Nanobody mutations against an ArsR/SmtB family transcription factor

The target is a metalloregulator ArsR/SmtB family transcription factor.

Target sequence: MMPHNARPVHEAKAVLFRVLGHPARVRILEILADGEQSVGALQAALGLDSSGTSQHLAALRRVGVVESRRAGTSVFYRVDDPRVFDLLSAGRDIIGRRLTTEQSMLVDLRN

Starting nanobody, numbered sequentially rather than by an antibody scheme: QVQLVESGGGLVQAGGSLRLSCAASGRTSSIRAMGWFRRAPGKEREFVATIGWLSGKPFYTDSVKGRFTISRDHAKNTVSLQMNSLRPEDTAVYYCAAATVTRNPRLIETYSYWGQGTRVTVSA

Here is the predicted structure of the unmutated complex.
Amino acid sequence: MMPHNARPVHEAKAVLFRVLGHPARVRILEILADGEQSVGALQAALGLDSSGTSQHLAALRRVGVVESRRAGTSVFYRVDDPRVFDLLSAGRDIIGRRLTTEQSMLVDLRN
Amino acid sequence: QVQLVESGGGLVQAGGSLRLSCAASGRTSSIRAMGWFRRAPGKEREFVATIGWLSGKPFYTDSVKGRFTISRDHAKNTVSLQMNSLRPEDTAVYYCAAATVTRNPRLIETYSYWGQGTRVTVSA
């Protein structure tokens, strides 16, 4: 359940975007686009200690973007609603369109 | 809808190299993984190498590790497979594949879009 489910939708969206607005959390989601991952795999991929990784995962879970399950001594995280990946892709397209245009112009000038 | 066009296949002697390329068009913002599967004569398609589209993480079948390198170019929506130290057992039709679902990139079931295939023949 969203923390402020009785509030206007634009406020709930703002909470979601504020949580997503961290490089480590974006990277976690990019990795989870490959499917479910253990906390150990995420920790290794991020180069963070276990405390930092756990804090980011907790923040993402609080807004319902990721879910966890325990399997033996391991905890695994996943994304159940794939629309978060559409959001990431749209962001990449916005940024990449701008970067590609700038790099194409620089390459053309050098050639 | 995603369309895939492969290139770069051919005939090469054992120990040689080839570079395969695959360009995606259509609804490319939906792509979550891309890569290569192959079909040797009389066999089913098998996983070769794929790359998570958002993560950039490569995945390889054991028999090609250290010899093949997969890479992606987001701007061109292209995936490439550099195949070095080729062996006769690498002879197959190589198919580019793309997935629009968030599943394990190693699994053939993840992929719904396929190219027409490019033939690679490695002579002894």
């Amino acid at each position: 359940m969203m923390p402020h489910n009785a509030r206007p939708v634009h406020e709930a969206k703002a909470v979601l975007f504020r949580v997503l607005g961290h490089p480590a959390r974006v990277r976690i989601l990019e990795i989870l686009a490959d499917g479910e991952q253990s906390v150990g795999a995420l920790q290794a991929a991020l180069g963070l200690d276990s405390s930092g990784t756990s804090q980011h995962l907790a923040a993402l879970r609080r807004v319902g973007v990721v879910e966890s399950r325990r399997a033996g001594t391991s905890v695994f995280y996943r994304v159940d609603d794939p629309r978060v990946f559409d959001l990431l892709s749209a962001g990449r397209d916005i940024i990449g369109r701008r970067l590609t245009t700038e790099q194409s112009m620089l390459v053309d000038l050098r050639n | 809808q995603v369309q895939l066009v492969e290139s770069g296949g051919g005939l090469v002697q054992a120990g040689g190299s080839l570079r395969l390329s695959c360009a995606a068009s259509g609804r490319t913002s939906s792509i979550r993984a891309m890569g290569w599967f192959r079909r040797a004569p009389g066999k089913e398609r098998e996983f070769v190498a794929t790359i998570g589209w958002l993560s950039g993480k490569p995945f390889y079948t054991d028999s090609v590790k250290g010899r093949f390198t997969i890479s992606r170019d987001h701007a061109k929506n292209t995936v490439s497979l550099q195949m070095n130290s080729l062996r006769p057992e690498d002879t197959a039709v190589y198919y580019c594949a793309a997935a629009t679902v968030t599943r394990n990139p190693r699994l053939i079931e993840t992929y719904s879009y396929w190219g027409q295939g490019t033939r690679v023949t490695v002579s002894a």

All structures and binding outcomes here are predicted, not measured.

1. The first binder mutation is Lys57→Ile in CDR2, where the lysine only grazes target Asp34. The variant is predicted to bind far more avidly than the starting design and is carried forward. Ile57 packs against target Ile31, so the gain probably comes from pairing two hydrophobic side chains.

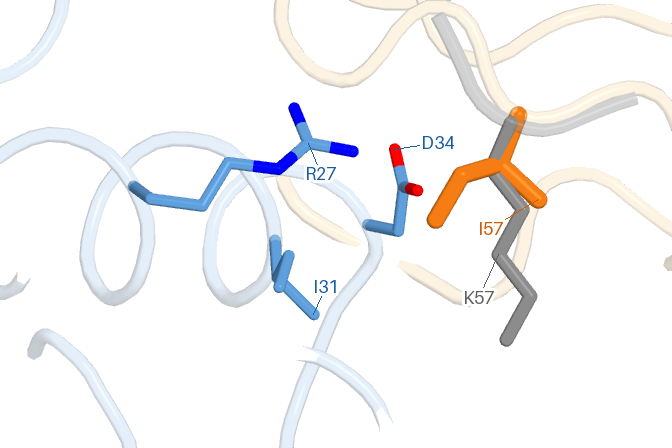
Lys57→Ile, with the old side chain gray, the new one orange, and target Arg27, Ile31 and Asp34 blue. In every panel, a dashed line is a polar contact in that particular model; the text follows the consensus of the predictions, so the two can differ.

2. Ser55→Arg/Thr102→Phe alters two loops. Ser55 in CDR2 makes a backbone hydrogen bond with target Arg27, rests on Ile31 and hydrogen-bonds to Asp34; Thr102 in CDR3 lies against target Ala33 and Phe85. Checked in silico, the pair looks like a large downgrade from the best design so far. No reliable binding pose emerges. Either larger side chain could crowd the interface.

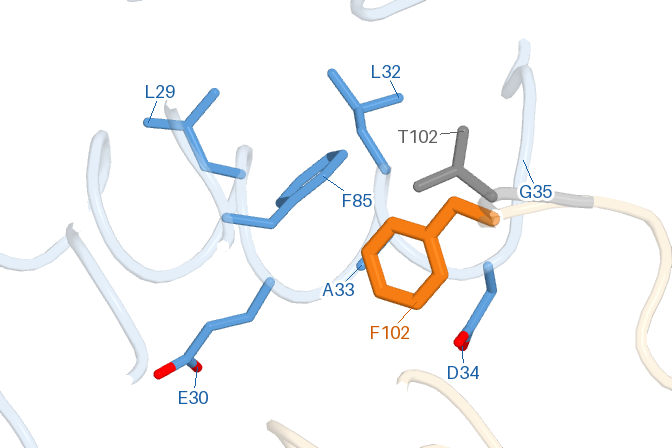
Thr102→Phe, overlaid on the earlier pose, near target Ala33, Asp34 and Phe85.

3. Arg32→Lys changes a CDR1 residue that leans on target Phe85 and forms a salt bridge with Asp86. The prediction is a large regression, with no dependable placement of the binder. Positive charge alone is apparently not enough here.

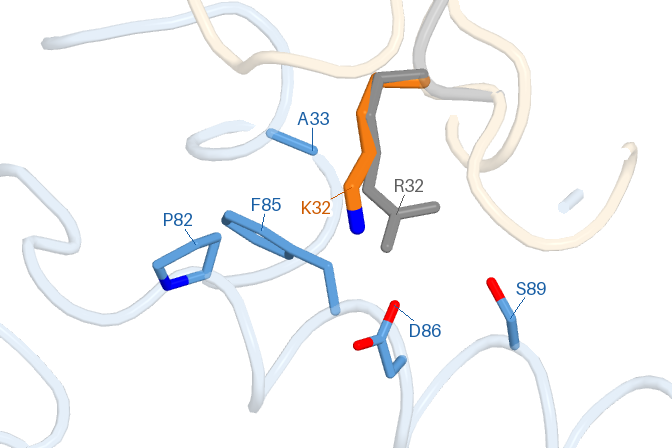
Arg32→Lys, overlaid on the earlier pose, near target Phe85, Asp86 and Ser89.

4. Arg103→Lys makes the same exchange in CDR3, where the arginine brushes target Ala33, Asp34 and Gly35. The variant is expected to bind about as well as the best design so far and is not kept. Lysine makes the same faint contacts, suggesting that arginine's guanidinium group contributes little here.

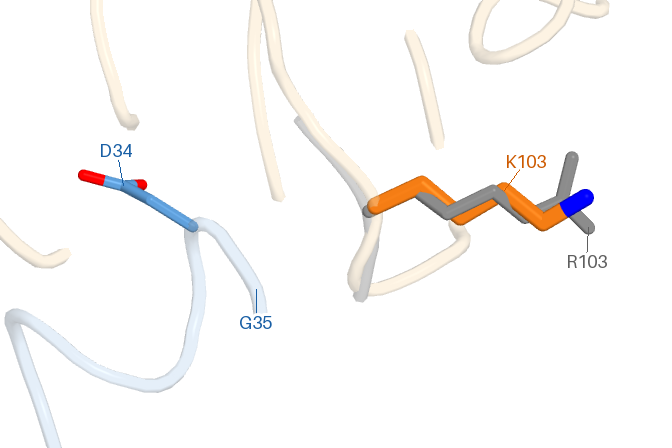
Arg103→Lys beside target Asp34 and Gly35.

5. Arg103→Tyr/Asn104→Tyr replaces that arginine and its CDR3 neighbor, which only skims target Asp34. In silico, this looks like a severe downgrade. The model finds no convincing complex. Two aromatic rings may be hard to accommodate, but this trial cannot separate their effects.

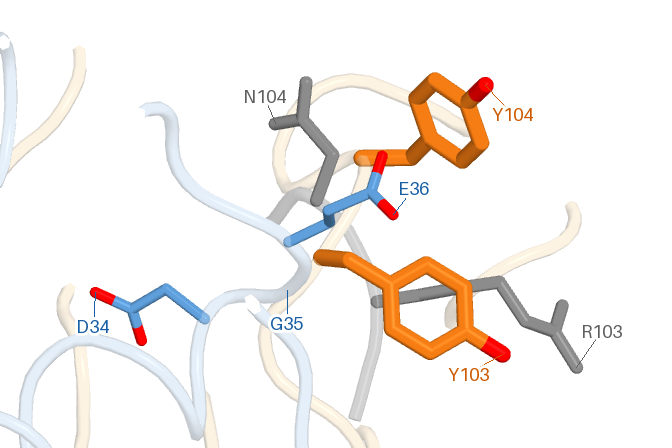
Arg103→Tyr/Asn104→Tyr, overlaid on the earlier pose, near target Asp34, Gly35 and Glu36.

6. Gly52→Ala adds a methyl group to a CDR2 residue in marginal contact with target Asp34. The computed result is a large regression from the best design so far. The pose becomes uncertain, perhaps because there is no room for a side chain or because the loop needs glycine's backbone freedom.

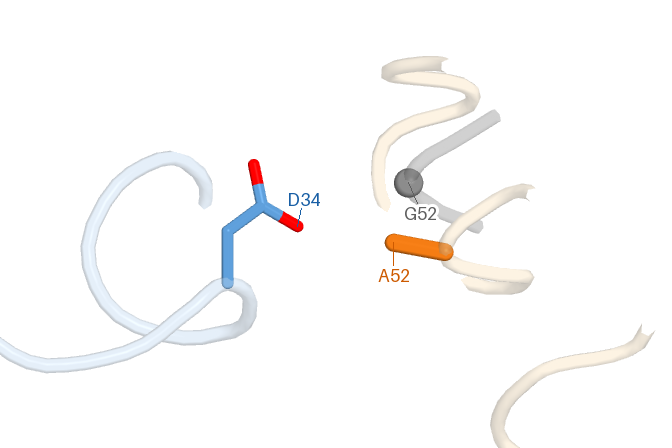
Gly52→Ala beside target Asp34.

7. Thr102→Leu replaces the CDR3 threonine lying against target Ala33 and Phe85. The variant is predicted to bind far less avidly than the best design so far, and it has no trustworthy pose. Leucine suits nonpolar partners in principle, so its greater length or different branching may be the problem.

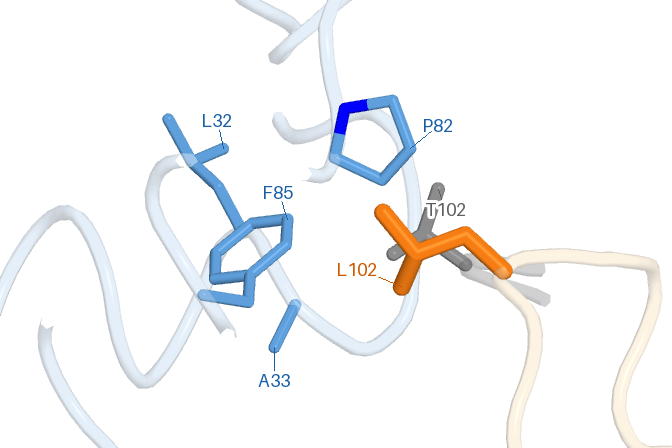
Thr102→Leu near target Leu32, Ala33, Pro82 and Phe85.

8. Gly52→Asn puts a polar amide where the glycine just reaches target Asp34. Checked computationally, it looks like a major downgrade, with no well-defined complex. Since alanine and asparagine both fare badly, the position seems to need glycine's size or flexibility.

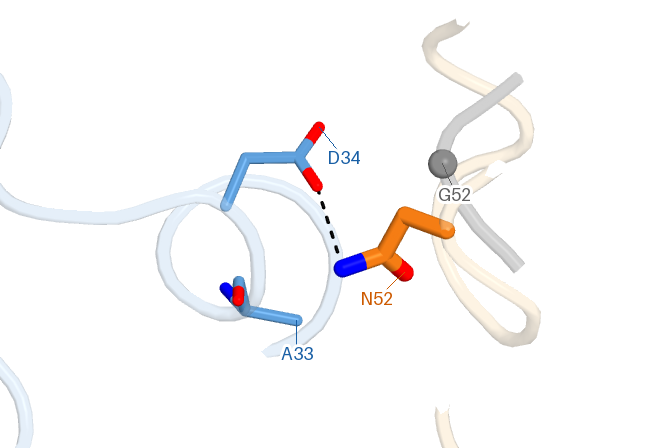
Gly52→Asn beside target Ala33 and Asp34.

9. Arg32→Leu removes the charge from the CDR1 residue that contacts target Phe85 and pairs with Asp86. The prediction is essentially no change from the best design so far, which keeps its arginine. Leucine loses the salt bridge but still packs against Phe85. The charge pair therefore appears dispensable, although the contacts do not explain why lysine does so much worse.

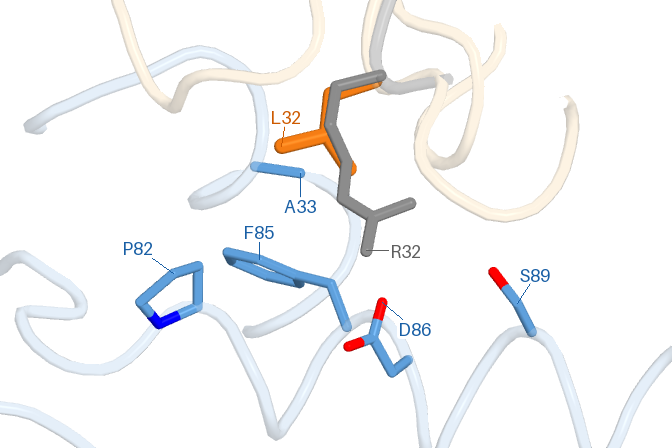
Arg32→Leu near target Phe85, Asp86 and Ser89.

10. Leu54→Ile reshapes a CDR2 side chain nestled among target Glu30, Ala33 and Phe85. The variant is expected to bind much more weakly than the best design so far, and its placement is unreliable. The isomers share size and hydrophobicity, so moving the branch toward the backbone probably spoils the fit.

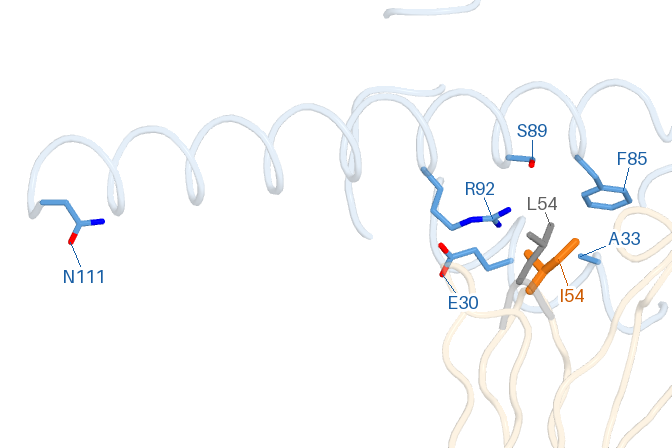
Leu54→Ile among target Glu30, Ala33 and Phe85.

11. Arg32→Phe puts a ring in place of the arginine that engages target Phe85 and Asp86. In silico, it looks like a downgrade. Contact with Phe85 survives and the salt bridge goes. Leucine loses that bridge without penalty, so the rigid ring's shape is the likelier cause.

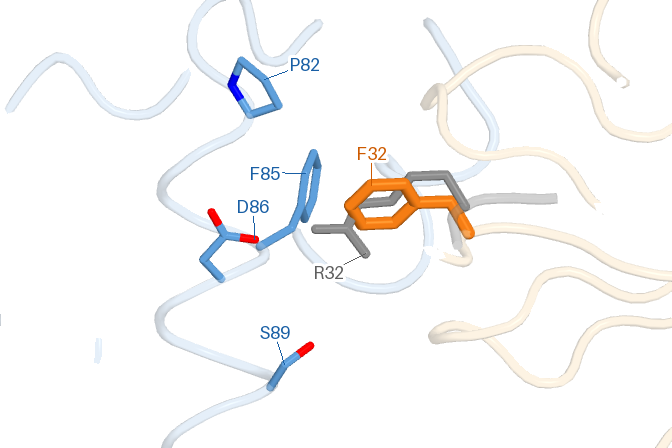
Arg32→Phe near target Pro82, Phe85, Asp86 and Ser89.

12. Ser55→Asn/Arg103→Phe changes the serine that contacts target Arg27, Ile31 and Asp34, and the arginine that brushes target Ala33 through Gly35. The computed outcome is a steep regression, without a credible pose. Disturbing the serine's hydrogen bonds is a plausible cause, but the phenylalanine may also contribute.

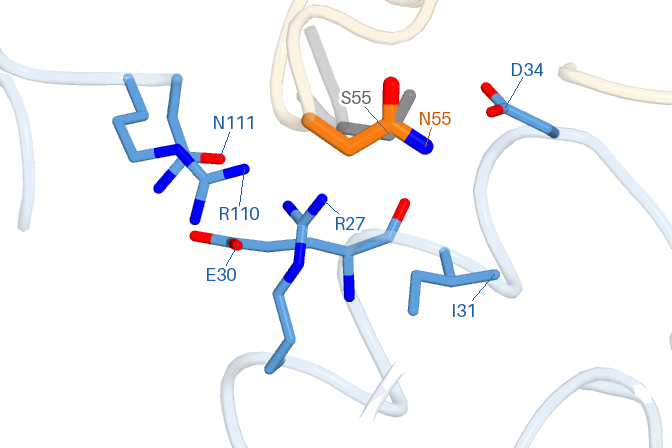
Ser55→Asn, overlaid on the earlier pose, near target Arg27, Ile31 and Asp34.

13. Pro105→Glu replaces a CDR3 proline resting on target Asp34. The variant is predicted to bind far less avidly than the best design so far. The model cannot place it with confidence. Glutamate may repel the aspartate, and losing the proline ring may also loosen the loop.

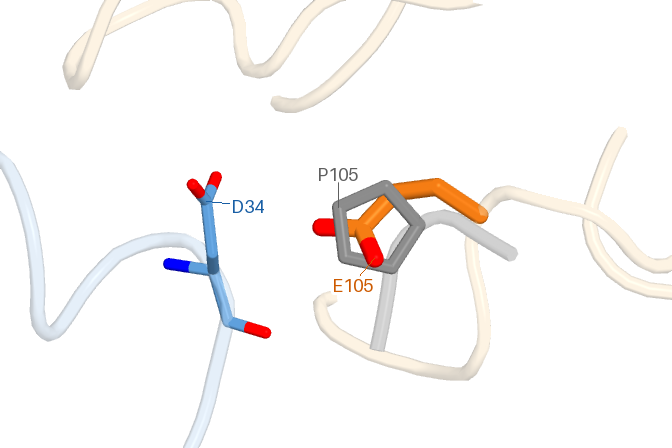
Pro105→Glu beside target Asp34.

14. Arg103→Gly removes the side chain from the residue that skirts target Ala33, Asp34 and Gly35. Checked in silico, it looks like a wash, and the arginine stays. Glycine retains the same light contacts, which suggests that they come mainly from the backbone.

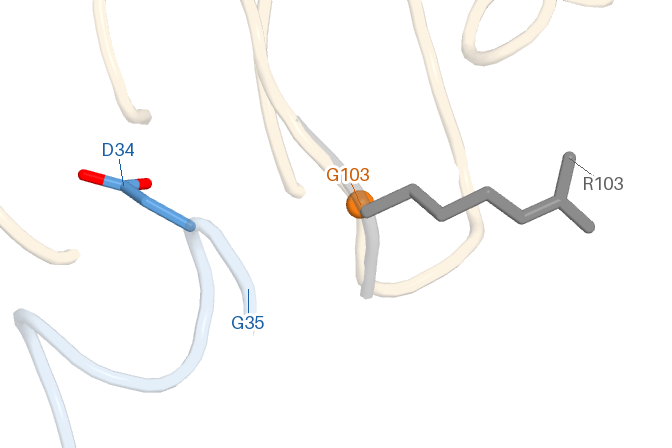
Arg103→Gly beside target Asp34 and Gly35.

15. Leu54→Phe enlarges the CDR2 residue set against target Glu30, Ala33 and Phe85. The prediction is a large regression from the best design so far, with no settled binding geometry. Together with the isoleucine result, this suggests that the site selects leucine's shape and that hydrophobicity alone is insufficient.

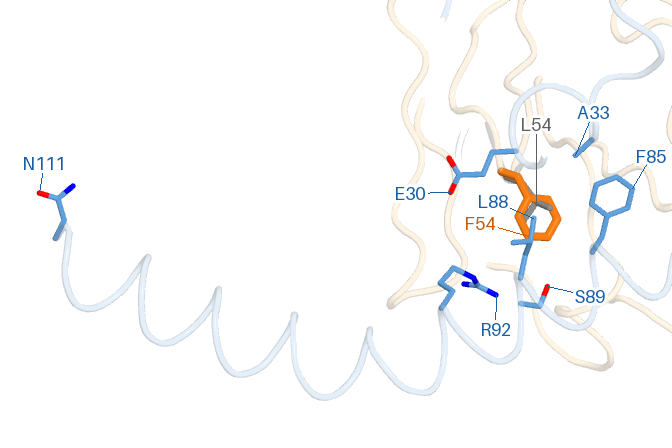
Leu54→Phe among target Glu30, Ala33, Phe85 and Leu88.

16. Phe59→Tyr adds a hydroxyl to a CDR2 ring that lies against target Asp34. The variant is expected to bind more avidly than the best design so far, and Tyr59 is carried forward with Ile57. Tyrosine preserves the packing and adds a hydrogen bond to Asp34. Supplying a donor to this acidic residue probably explains the gain.

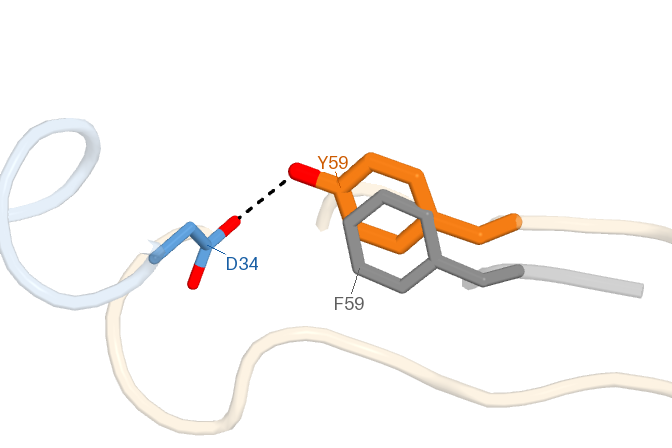
Phe59→Tyr beside target Asp34.

17. Asn104→Tyr, now on its own, replaces the CDR3 asparagine that skims target Asp34. Computationally, it looks like a large downgrade. Tyrosine also just grazes Asp34, so the contacts do not explain the loss. This mutation alone might have been enough to cause the result in trial 5.

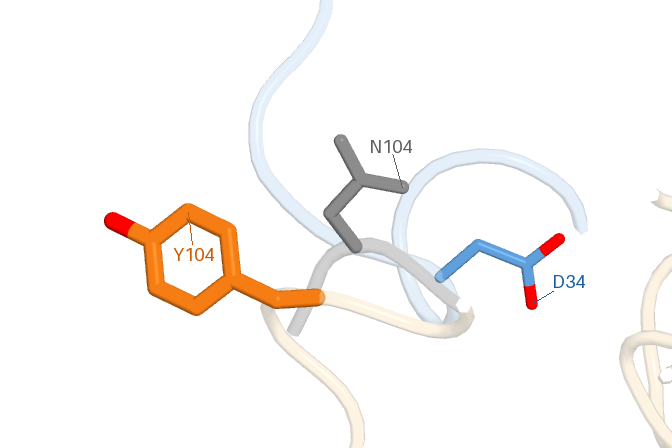
Asn104→Tyr beside target Asp34.

18. Val101→Arg/Thr102→Val changes adjacent CDR3 residues: Val101 has no consistent target contact, while Thr102 meets target Ala33 and Phe85. The prediction is an improvement on the best design so far, and both mutations are kept. Arg101 now packs against target Pro82, and Val102 sits on target Asp34, which binder Pro105 no longer packs against. The loop seems to settle differently and reach more of the target, but neither mutation can be credited alone.

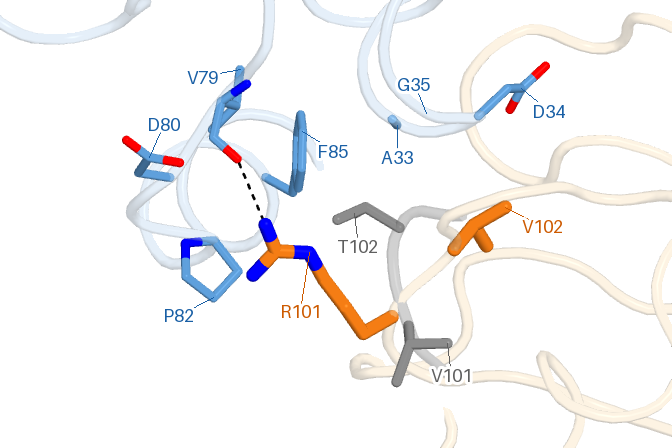
Val101→Arg/Thr102→Val near target Ala33, Asp34, Pro82 and Phe85.

19. Leu54→Lys/Arg103→Gln replaces the leucine, now packed against target Glu30, Ala33, Phe85 and Leu88, and the arginine, now grazing target Asp34, Gly35 and Glu36. The variant is predicted to bind far less avidly than the best design so far, and no reliable complex emerges. A charge in the leucine's largely nonpolar site is the likelier cause, since position 103 tolerates lysine and glycine, but neither mutation is tested alone.

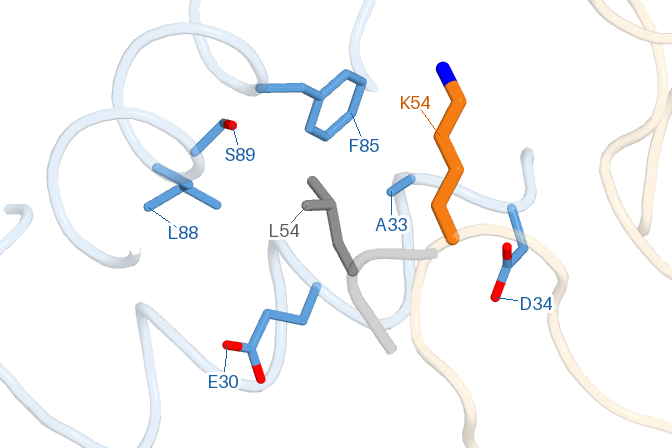
Leu54→Lys among target Glu30, Ala33, Phe85 and Leu88.

The best design overall comes from trial 18 and carries Lys57→Ile/Phe59→Tyr/Val101→Arg/Thr102→Val. It is predicted to bind far better than the start, with a confidently modelled interface.

Final sequence: QVQLVESGGGLVQAGGSLRLSCAASGRTSSIRAMGWFRRAPGKEREFVATIGWLSGIPYYTDSVKGRFTISRDHAKNTVSLQMNSLRPEDTAVYYCAAATRVRNPRLIETYSYWGQGTRVTVSA

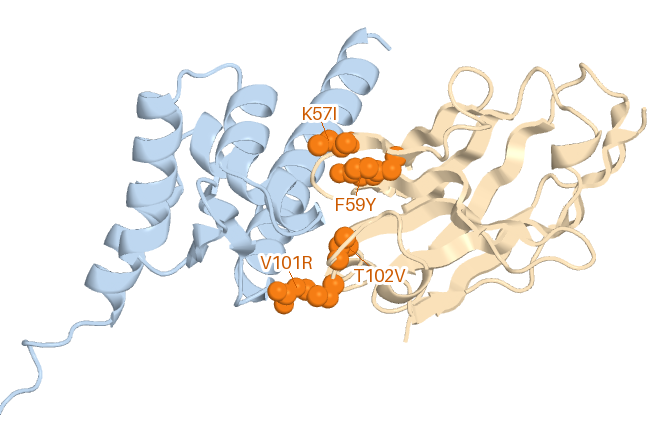
The final complex, with the target pale blue, the binder pale orange, and side chains that differ from the start as orange spheres.

The predictions favor a binder that covers two helical patches on the target, Arg27 to Asp34 and Pro82 to Arg92. CDR2 carries much of this interface. It does best with leucine at 54 against target Glu30, Ala33, Phe85 and Leu88, hydrophobic isoleucine at 57 against target Ile31, and tyrosine at 59 to pack against and hydrogen-bond to target Asp34. Glycine is preferred at 52. Ser55 hydrogen-bonds to target Arg27 and Asp34 and seems worth keeping, though it is changed only alongside other mutations.

Elsewhere, the predictions favor arginine or leucine at binder position 32 against target Phe85, with arginine also engaging Asp86 and Ser89. In CDR3 they favor the long Arg101 together with the compact Val102, against target Pro82 and Asp34. Framework His74 packs against and hydrogen-bonds to target Arg92, while binder Arg72 puts a like charge near Arg92; neither framework position is tested.

Binder position 103 accepts lysine or glycine without predicted benefit. The predictions disfavor a side chain at 52, isoleucine or phenylalanine at 54, lysine or phenylalanine at 32, leucine at 102, tyrosine at 104, and glutamate at 105, close to the target's acidic Asp34.